Interviewer: The target is the CRISPR system Cms protein Csm2 from a Candidatus Aminicenantes bacterium: MNYPKNFSSQSARPTPNNDNKVNEARIKKVLDGDAAEMNKYANELAEYYLPGKENEKLSTSQIRNFLDEIQKMKEFSANKLQLLRPKLAYAAGRHKGRVRDFRDLIEKLIEKTNKDNFDHFKNFVEAIVAYHRFHGGK

The starting design is a 66-residue minibinder: SSDDDDARIEREAREFLRRLLSMPGSNDDLFRMIREYFRRIKGRGSPDRLAEWKAEAVRAVFRRDD

Predicted complex (target, then binder):
């Protein structure tokens, strides 16, 4: 008589583009300076981050604190941007849901940000926060 | 032409924004005024141009005091 040995925890991977709204093609357009795409994507993300029927929401204070850190950077600094990663991971680790999705977005943005597109990165984050407030985020 | 209409709408939206930013009130009050203004002029110009001006107004109010 044989013991079952099939305690595999392997599960089918979900489709990542619907779980957290991180879209690399749209990020590329935004960082390349497409202002219309920046506004459209920021508006959609802001609505996604708002409270809904779930208890795990992204608060305005969490988003605003991150924006304040970025706005203190007058010029691009790869080191200062990398130092934001542990801060985001710490904040996301204490929260669920939309905070983690926001972290994933910002991490992808930081990976693609350089001296030439830094202003587009800052404008995009500001647009997300502004639309979050516009749609009634607290 | 539609280019002339877009230029006229743009001037009106710029004037709206200038007056909005000079008004007392909370950002929530100003955001409500933005929603009402752009709802009223919906369909009176290029949708993409109107969306850009709405976004500009939203960001301008956001930068004002928070």
């Amino acid at each position: 008589m044989n013991y079952p040995k099939n305690f595999s925890s392997q599960s089918a991977r979900p489709t990542p583009n619907n779980d957290n709204k991180v879209n690399e093609a749209r990020i590329k357009k935004v960082l390349d300076g497409d202002a219309a795409e920046m506004n459209k994507y920021a508006n959609e993300l802001a609505e996604y981050y708002l409270p809904g029927k779930e208890n795990e929401k992204l608060s305005t204070s969490q988003i605003r604190n991150f924006l304040d850190e970025i706005q203190k950077m007058k010029e691009f600094s790869a080191n200062k941007l990398q130092l934001l990663r542990p801060k985001l991971a710490y904040a996301a680790g204490r929260h669920k849901g939309r905070v983690r999705d926001f972290r994933d977005l910002i991490e992808k943005l930081i990976e693609k940000t350089n001296k030439d597109n830094f202003d587009h990165f800052k404008n995009f984050v500001e647009a997300i926060v502004a639309y979050h407030r516009f749609h009634g985020g607290k | 032409s539609s280019d002339d209409d877009d230029a006229r709408i743009e001037r009106e939206a710029r004037e709206f924004l200038r007056r909005l930013l000079s008004m007392p009130g909370s950002n929530d009050d100003l955001f409500r005024m933005i929603r009402e203004y752009f709802r009223r002029i919906k369909g009176r110009g290029s949708p993409d141009r109107l969306a850009e001006w709405k976004a500009e107004a939203v960001r301008a109010v956001f930068r004002r005091d928070d």

Where do they meet?

Designer: The binder's second and third helices lie against a helical surface of the target. Target Leu67, Val129, Ala130, Tyr131 and Phe134 form a largely nonpolar patch bordered by Arg64, Glu126 and Arg133, with Ala35, Ala36, Asn39 and Lys40 alongside. Every structure and effect discussed here is a model's prediction, plausible but untested by experiment.

Interviewer: What happens in the first round, with I34V, V58Y and F62W?

Designer: Binder Ile34 touches target Phe134, binder Val58 meets target Ala130, Tyr131 and Phe134, and binder Phe62 nestles among target residues including Leu67, Val129 and Ala130. The combination is strongly disfavored by the calculation. No reliable bound arrangement emerges. The larger rings may crowd the patch, but no single replacement can be blamed.

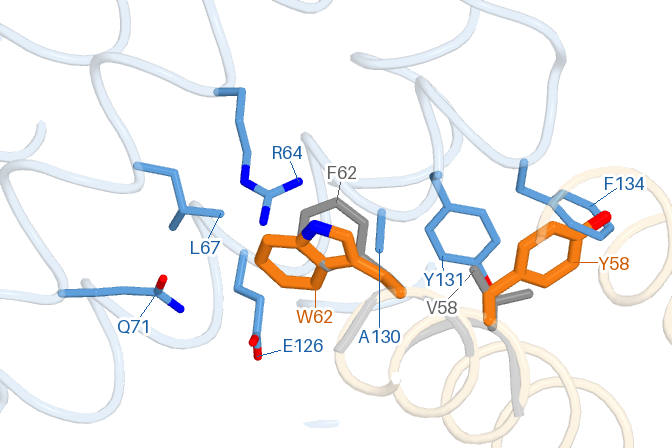
F62W and V58Y overlaid on the earlier pose near target Leu67, Ala130, Tyr131 and Phe134, with old side chains gray, new ones orange and target residues blue. In every panel, a dashed line is a polar contact in that particular model; the text goes by what most predictions agree on, which may be fewer bonds.

Interviewer: And I34M alone?

Designer: Binder Ile34, on the second helix, rests against target Phe134. This variant is expected to be a stronger binder and becomes the best design so far. Methionine touches the same ring, perhaps fitting it better through flexibility, while binder Ala55 loses contact with target Tyr131.

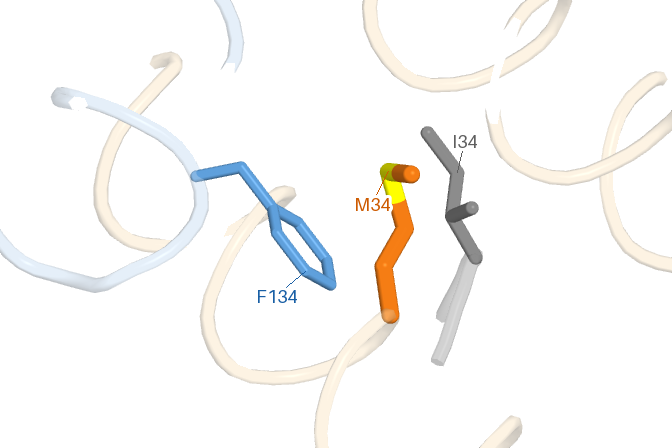
I34M beside target Phe134.

Interviewer: What does R63Q do?

Designer: Binder Arg63, on the third helix, forms a salt bridge with target Glu126. The replacement is predicted to destabilize the complex. Glutamine still hydrogen-bonds to that glutamate, so the missing positive charge probably matters.

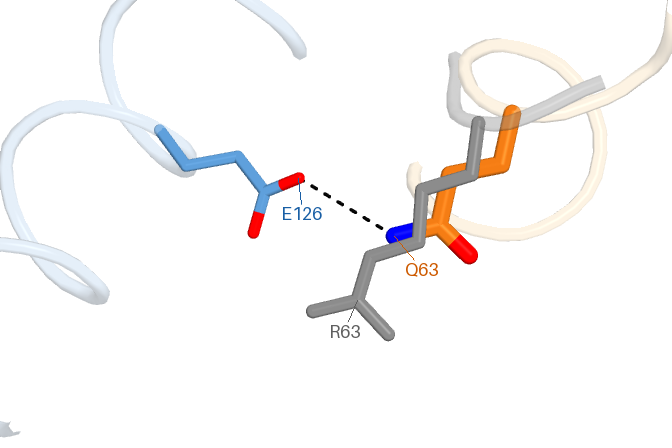
R63Q beside target Glu126.

Interviewer: How about I9V, E52I and F62Y?

Designer: Binder Ile9, on the first helix, and Glu52, on the third, have no consistent target contact, while Phe62 occupies the nonpolar patch. The result is expected to be a much weaker binder. Tyrosine keeps target Val129, Ala130 and Arg133 but loses Leu67 and Glu126. That may contribute, though the other replacements could affect the binder's own fold.

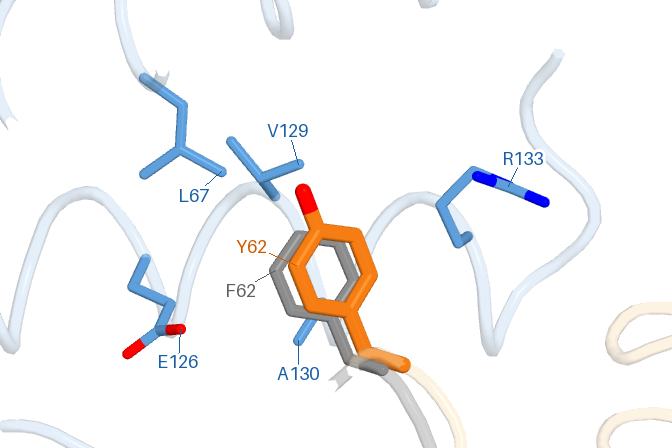
F62Y among target Leu67, Glu126, Val129, Ala130 and Arg133.

Interviewer: What about R35L?

Designer: Binder Arg35, on the second helix, touches target Phe134 and His135 and hydrogen-bonds to the former's backbone. The calculation disfavors this replacement. Leucine keeps only the nonpolar contact with Phe134, and the binder shifts, taking its Met34 and Lys54 off that ring. The hydrogen bond may help position the helix.

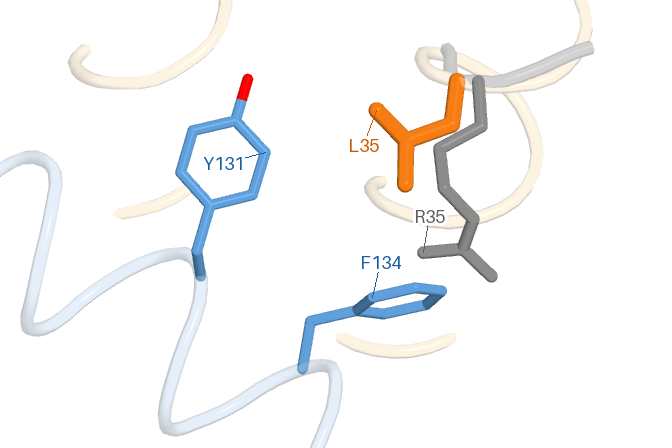
R35L near target Tyr131 and Phe134, with the old binder overlaid on the new pose.

Interviewer: And A55P with V58K?

Designer: Binder Ala55 touches target Asn39, and binder Val58 covers target Ala130, Tyr131 and Phe134. Together, the replacements are predicted to destabilize the complex greatly. The model finds no convincing placement. Proline could distort the third helix, and lysine could bury a charge against nonpolar surface.

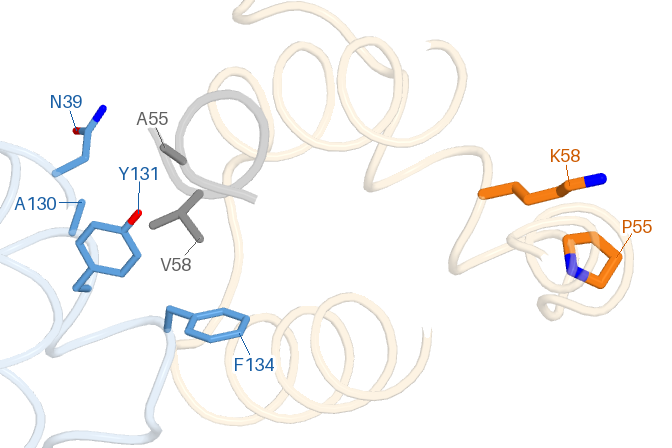
V58K and A55P overlaid on the earlier pose near target Asn39, Ala130, Tyr131 and Phe134.

Interviewer: What comes of M34R and R59E?

Designer: Binder Met34 leans on target Phe134, while binder Arg59 pairs with target Glu126. A far weaker binder is expected. Its position is unresolved, but plausibly the new glutamate repels the target's, or arginine suits the ring contact poorly.

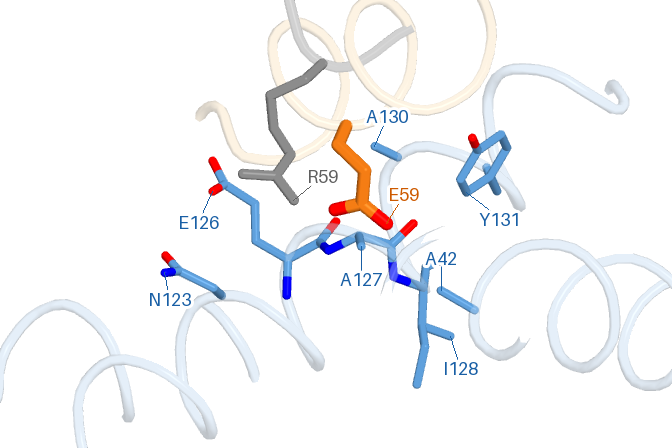
R59E overlaid on the earlier pose near target Asn123, Glu126 and Ala127.

Interviewer: And the round with A13S, M34I and F38Q?

Designer: Binder Ala13, on the first helix, has no lasting target contact. Binder Met34 touches target Phe134, which binder Phe38 only grazes. This set is disfavored by the calculation. The contacts hardly change and do not explain it, although restoring isoleucine undoes an earlier gain.

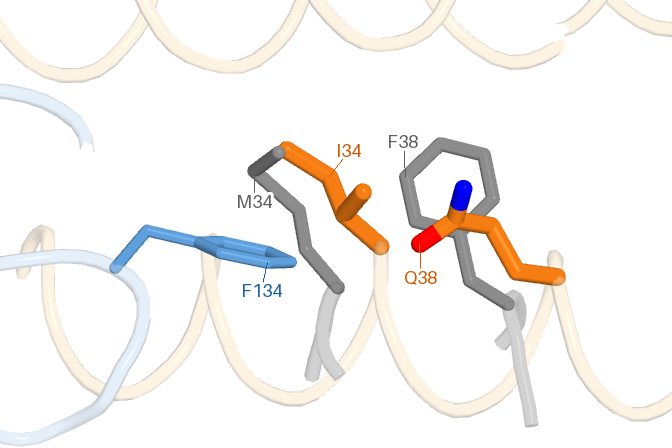
M34I and F38Q beside target Phe134.

Interviewer: How does F31Y fare?

Designer: Binder Phe31, on the second helix, lies against target Arg133 and Phe134. The variant is expected to be a weaker binder. Tyrosine keeps both contacts, and binder Asp65 gains a salt bridge to target Arg133, so the contacts leave the decline unexplained.

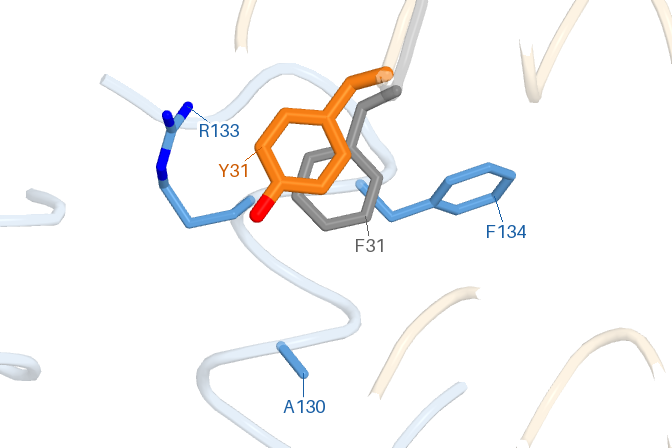
F31Y near target Ala130, Arg133 and Phe134.

Interviewer: What about R35K, A55G and F62Y?

Designer: Binder Arg35 bonds to the backbone of target Phe134, binder Ala55 touches target Asn39, and binder Phe62 sits in the nonpolar patch. These replacements are predicted to stabilize the complex, and they join Met34 in the best design so far. Lysine preserves the backbone bond, glycine's backbone hydrogen-bonds to target Asn39, and tyrosine hydrogen-bonds to target Arg64 while touching Leu67, Val129 and Ala130. Binder Asp48 and Ala51 reach target Ala36, and the aspartate pairs with target Lys40. Glycine may let the helix settle closer, but the credit cannot be divided.

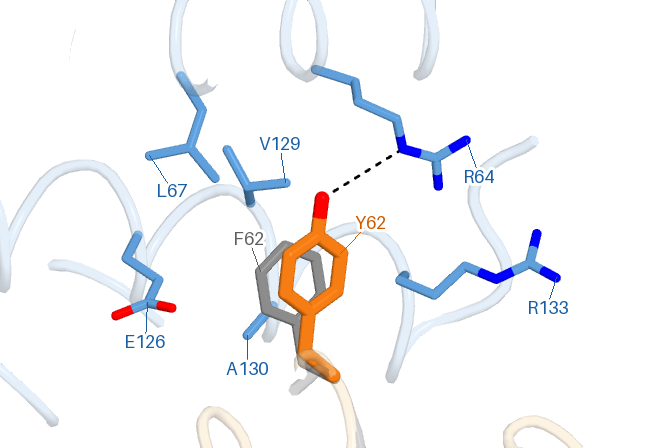
F62Y among target Arg64, Leu67, Val129 and Ala130.

Interviewer: And K35Y, R59Y and R63N?

Designer: Binder Lys35 holds that backbone bond, binder Arg59 hydrogen-bonds to target Asn123 and touches Glu126 and Ala127, and binder Arg63 pairs with target Glu126. The calculation heavily disfavors the trio. No dependable complex appears, possibly because three positive side chains and their polar contacts vanish together.

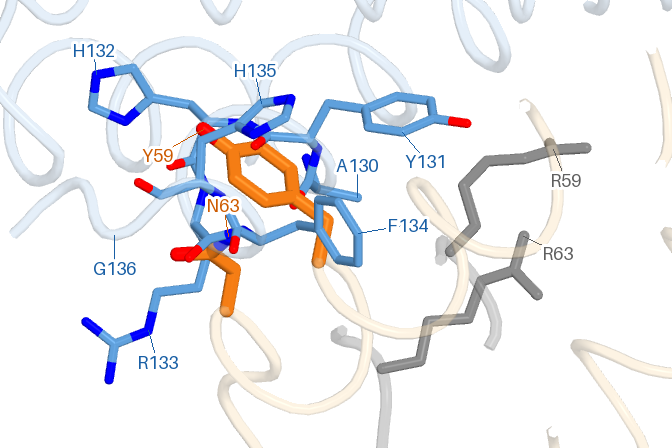
R59Y and R63N overlaid on the earlier pose, with target Ala130, Tyr131, Arg133 and Phe134.

Interviewer: What do M34V and E52I do?

Designer: Binder Met34 contacts target Phe134, and binder Glu52 now touches target Ala35. The pair is favored by the calculation, and both enter the best design so far. Valine retains the ring contact, while isoleucine spans target Ala35 and Ala36, whose methyl groups probably suit a nonpolar neighbor. Binder Gly55 gains a backbone hydrogen bond to target Tyr131, though losses include binder Asp28's salt bridge to target Arg133. Both replacements also appear in earlier disfavored sets, so context seems to matter.

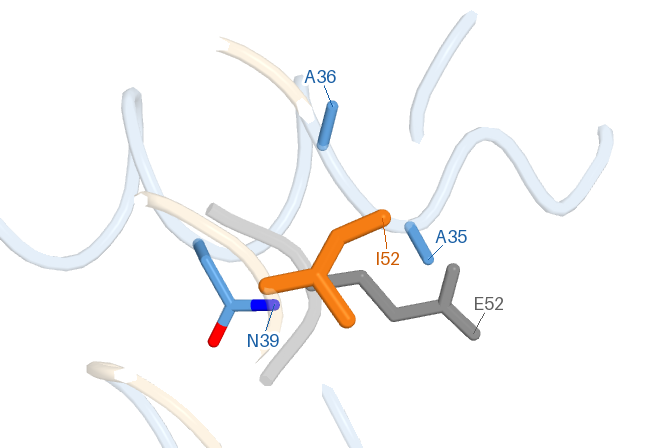
E52I near target Ala35, Ala36 and Asn39.

Interviewer: And S46T?

Designer: Binder Ser46 sits in a loop without a regular target partner. Predicted stability is essentially unchanged, so serine stays. Threonine finds no partner either, which is probably why.

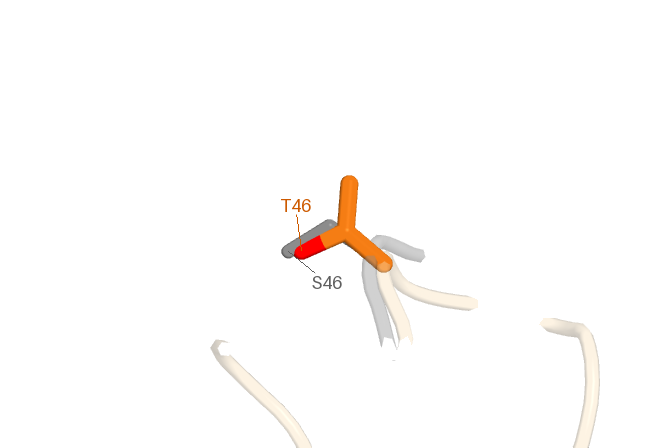
S46T, with no target residue near enough to draw.

Interviewer: What about R59V?

Designer: Binder Arg59 now rests on target Ala127. Valine is predicted to destabilize the complex severely. The model cannot place this variant with confidence. Lost reach or lost charge near target Glu126 may matter in this particular sequence.

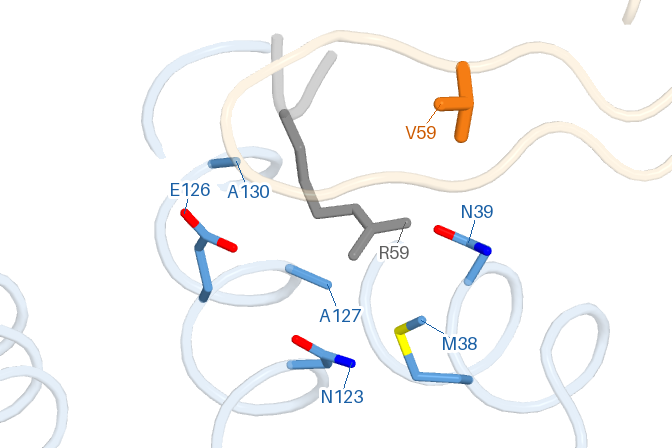
R59V overlaid on the earlier pose near target Asn123, Glu126 and Ala127.

Interviewer: And P47E, K54L and R59V together?

Designer: Binder Pro47 brushes target Lys40, binder Lys54 touches target Phe134, and binder Arg59 meets target Ala127. The calculation rates this about level with the best design so far, which stays. Glutamate lies against target Lys40, leucine covers target Tyr131 and Phe134, and valine touches target Glu126. The two added replacements apparently offset valine's cost, so arginine is not indispensable.

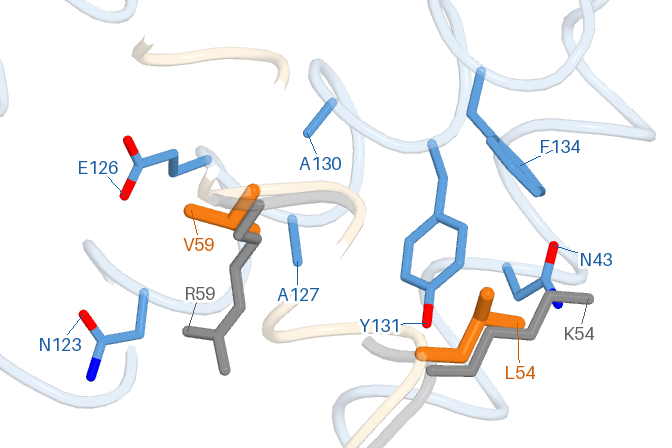
R59V and K54L near target Glu126, Ala127, Tyr131 and Phe134.

Interviewer: How about I52A, K54L and Y62N?

Designer: Binder Ile52 covers target Ala35 and Ala36, binder Lys54 meets target Phe134, and binder Tyr62 spans target Leu67, Glu126, Val129, Ala130 and Arg133. This is expected to be a much weaker binder. Leucine again adds target Tyr131, but alanine merely skims target Asn39, and asparagine keeps only target Ala130 plus a hydrogen bond to Arg133. Binder Asp48 also loses target Ala36 and Lys40. Shrinking two packing side chains probably loosens the third helix's hold.

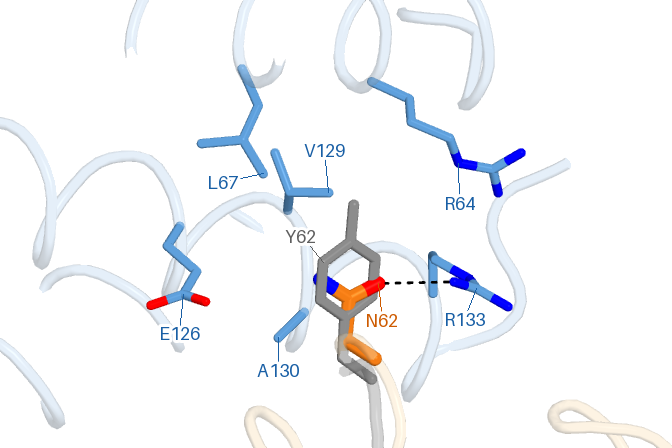
Y62N among target Leu67, Val129, Ala130 and Arg133.

Interviewer: Which design is best overall?

Designer: The one carrying I34V, R35K, E52I, A55G and F62Y, which has a confidently modelled interface and is expected to be a far stronger binder than the start: SSDDDDARIEREAREFLRRLLSMPGSNDDLFRMVKEYFRRIKGRGSPDRLAIWKGEAVRAVYRRDD

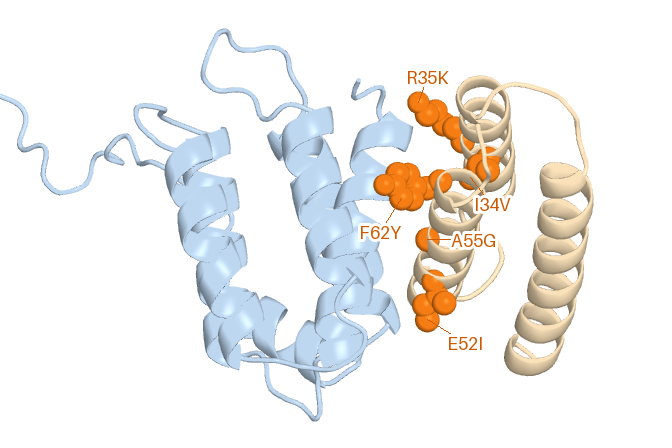
The final complex, with the target pale blue, the binder pale orange and side chains that differ from the start as orange spheres.

Interviewer: What does this target want from a binder?

Designer: The predictions favor a nonpolar center, with binder Phe31, a methionine or valine at 34, and Val58 around target Phe134. They favor phenylalanine or, in suitable company, tyrosine at binder position 62, against target Leu67, Val129 and Ala130. Binder Ile52 over the target's alanines and a tiny Gly55 belong to favored combinations, though neither is tested alone.

Around that center, they favor charged binder residues: lysine or arginine at 35, Arg63 facing target Glu126, and Arg59 unless other replacements compensate. The best design also pairs its Asp48 with target Lys40. The calculation disfavors tyrosine at binder position 31, leucine at 35 and glutamine at 63. On the weaker evidence of combined replacements, it also argues against proline at 55, lysine or tyrosine at 58, glutamate at 59, and tryptophan or asparagine at 62.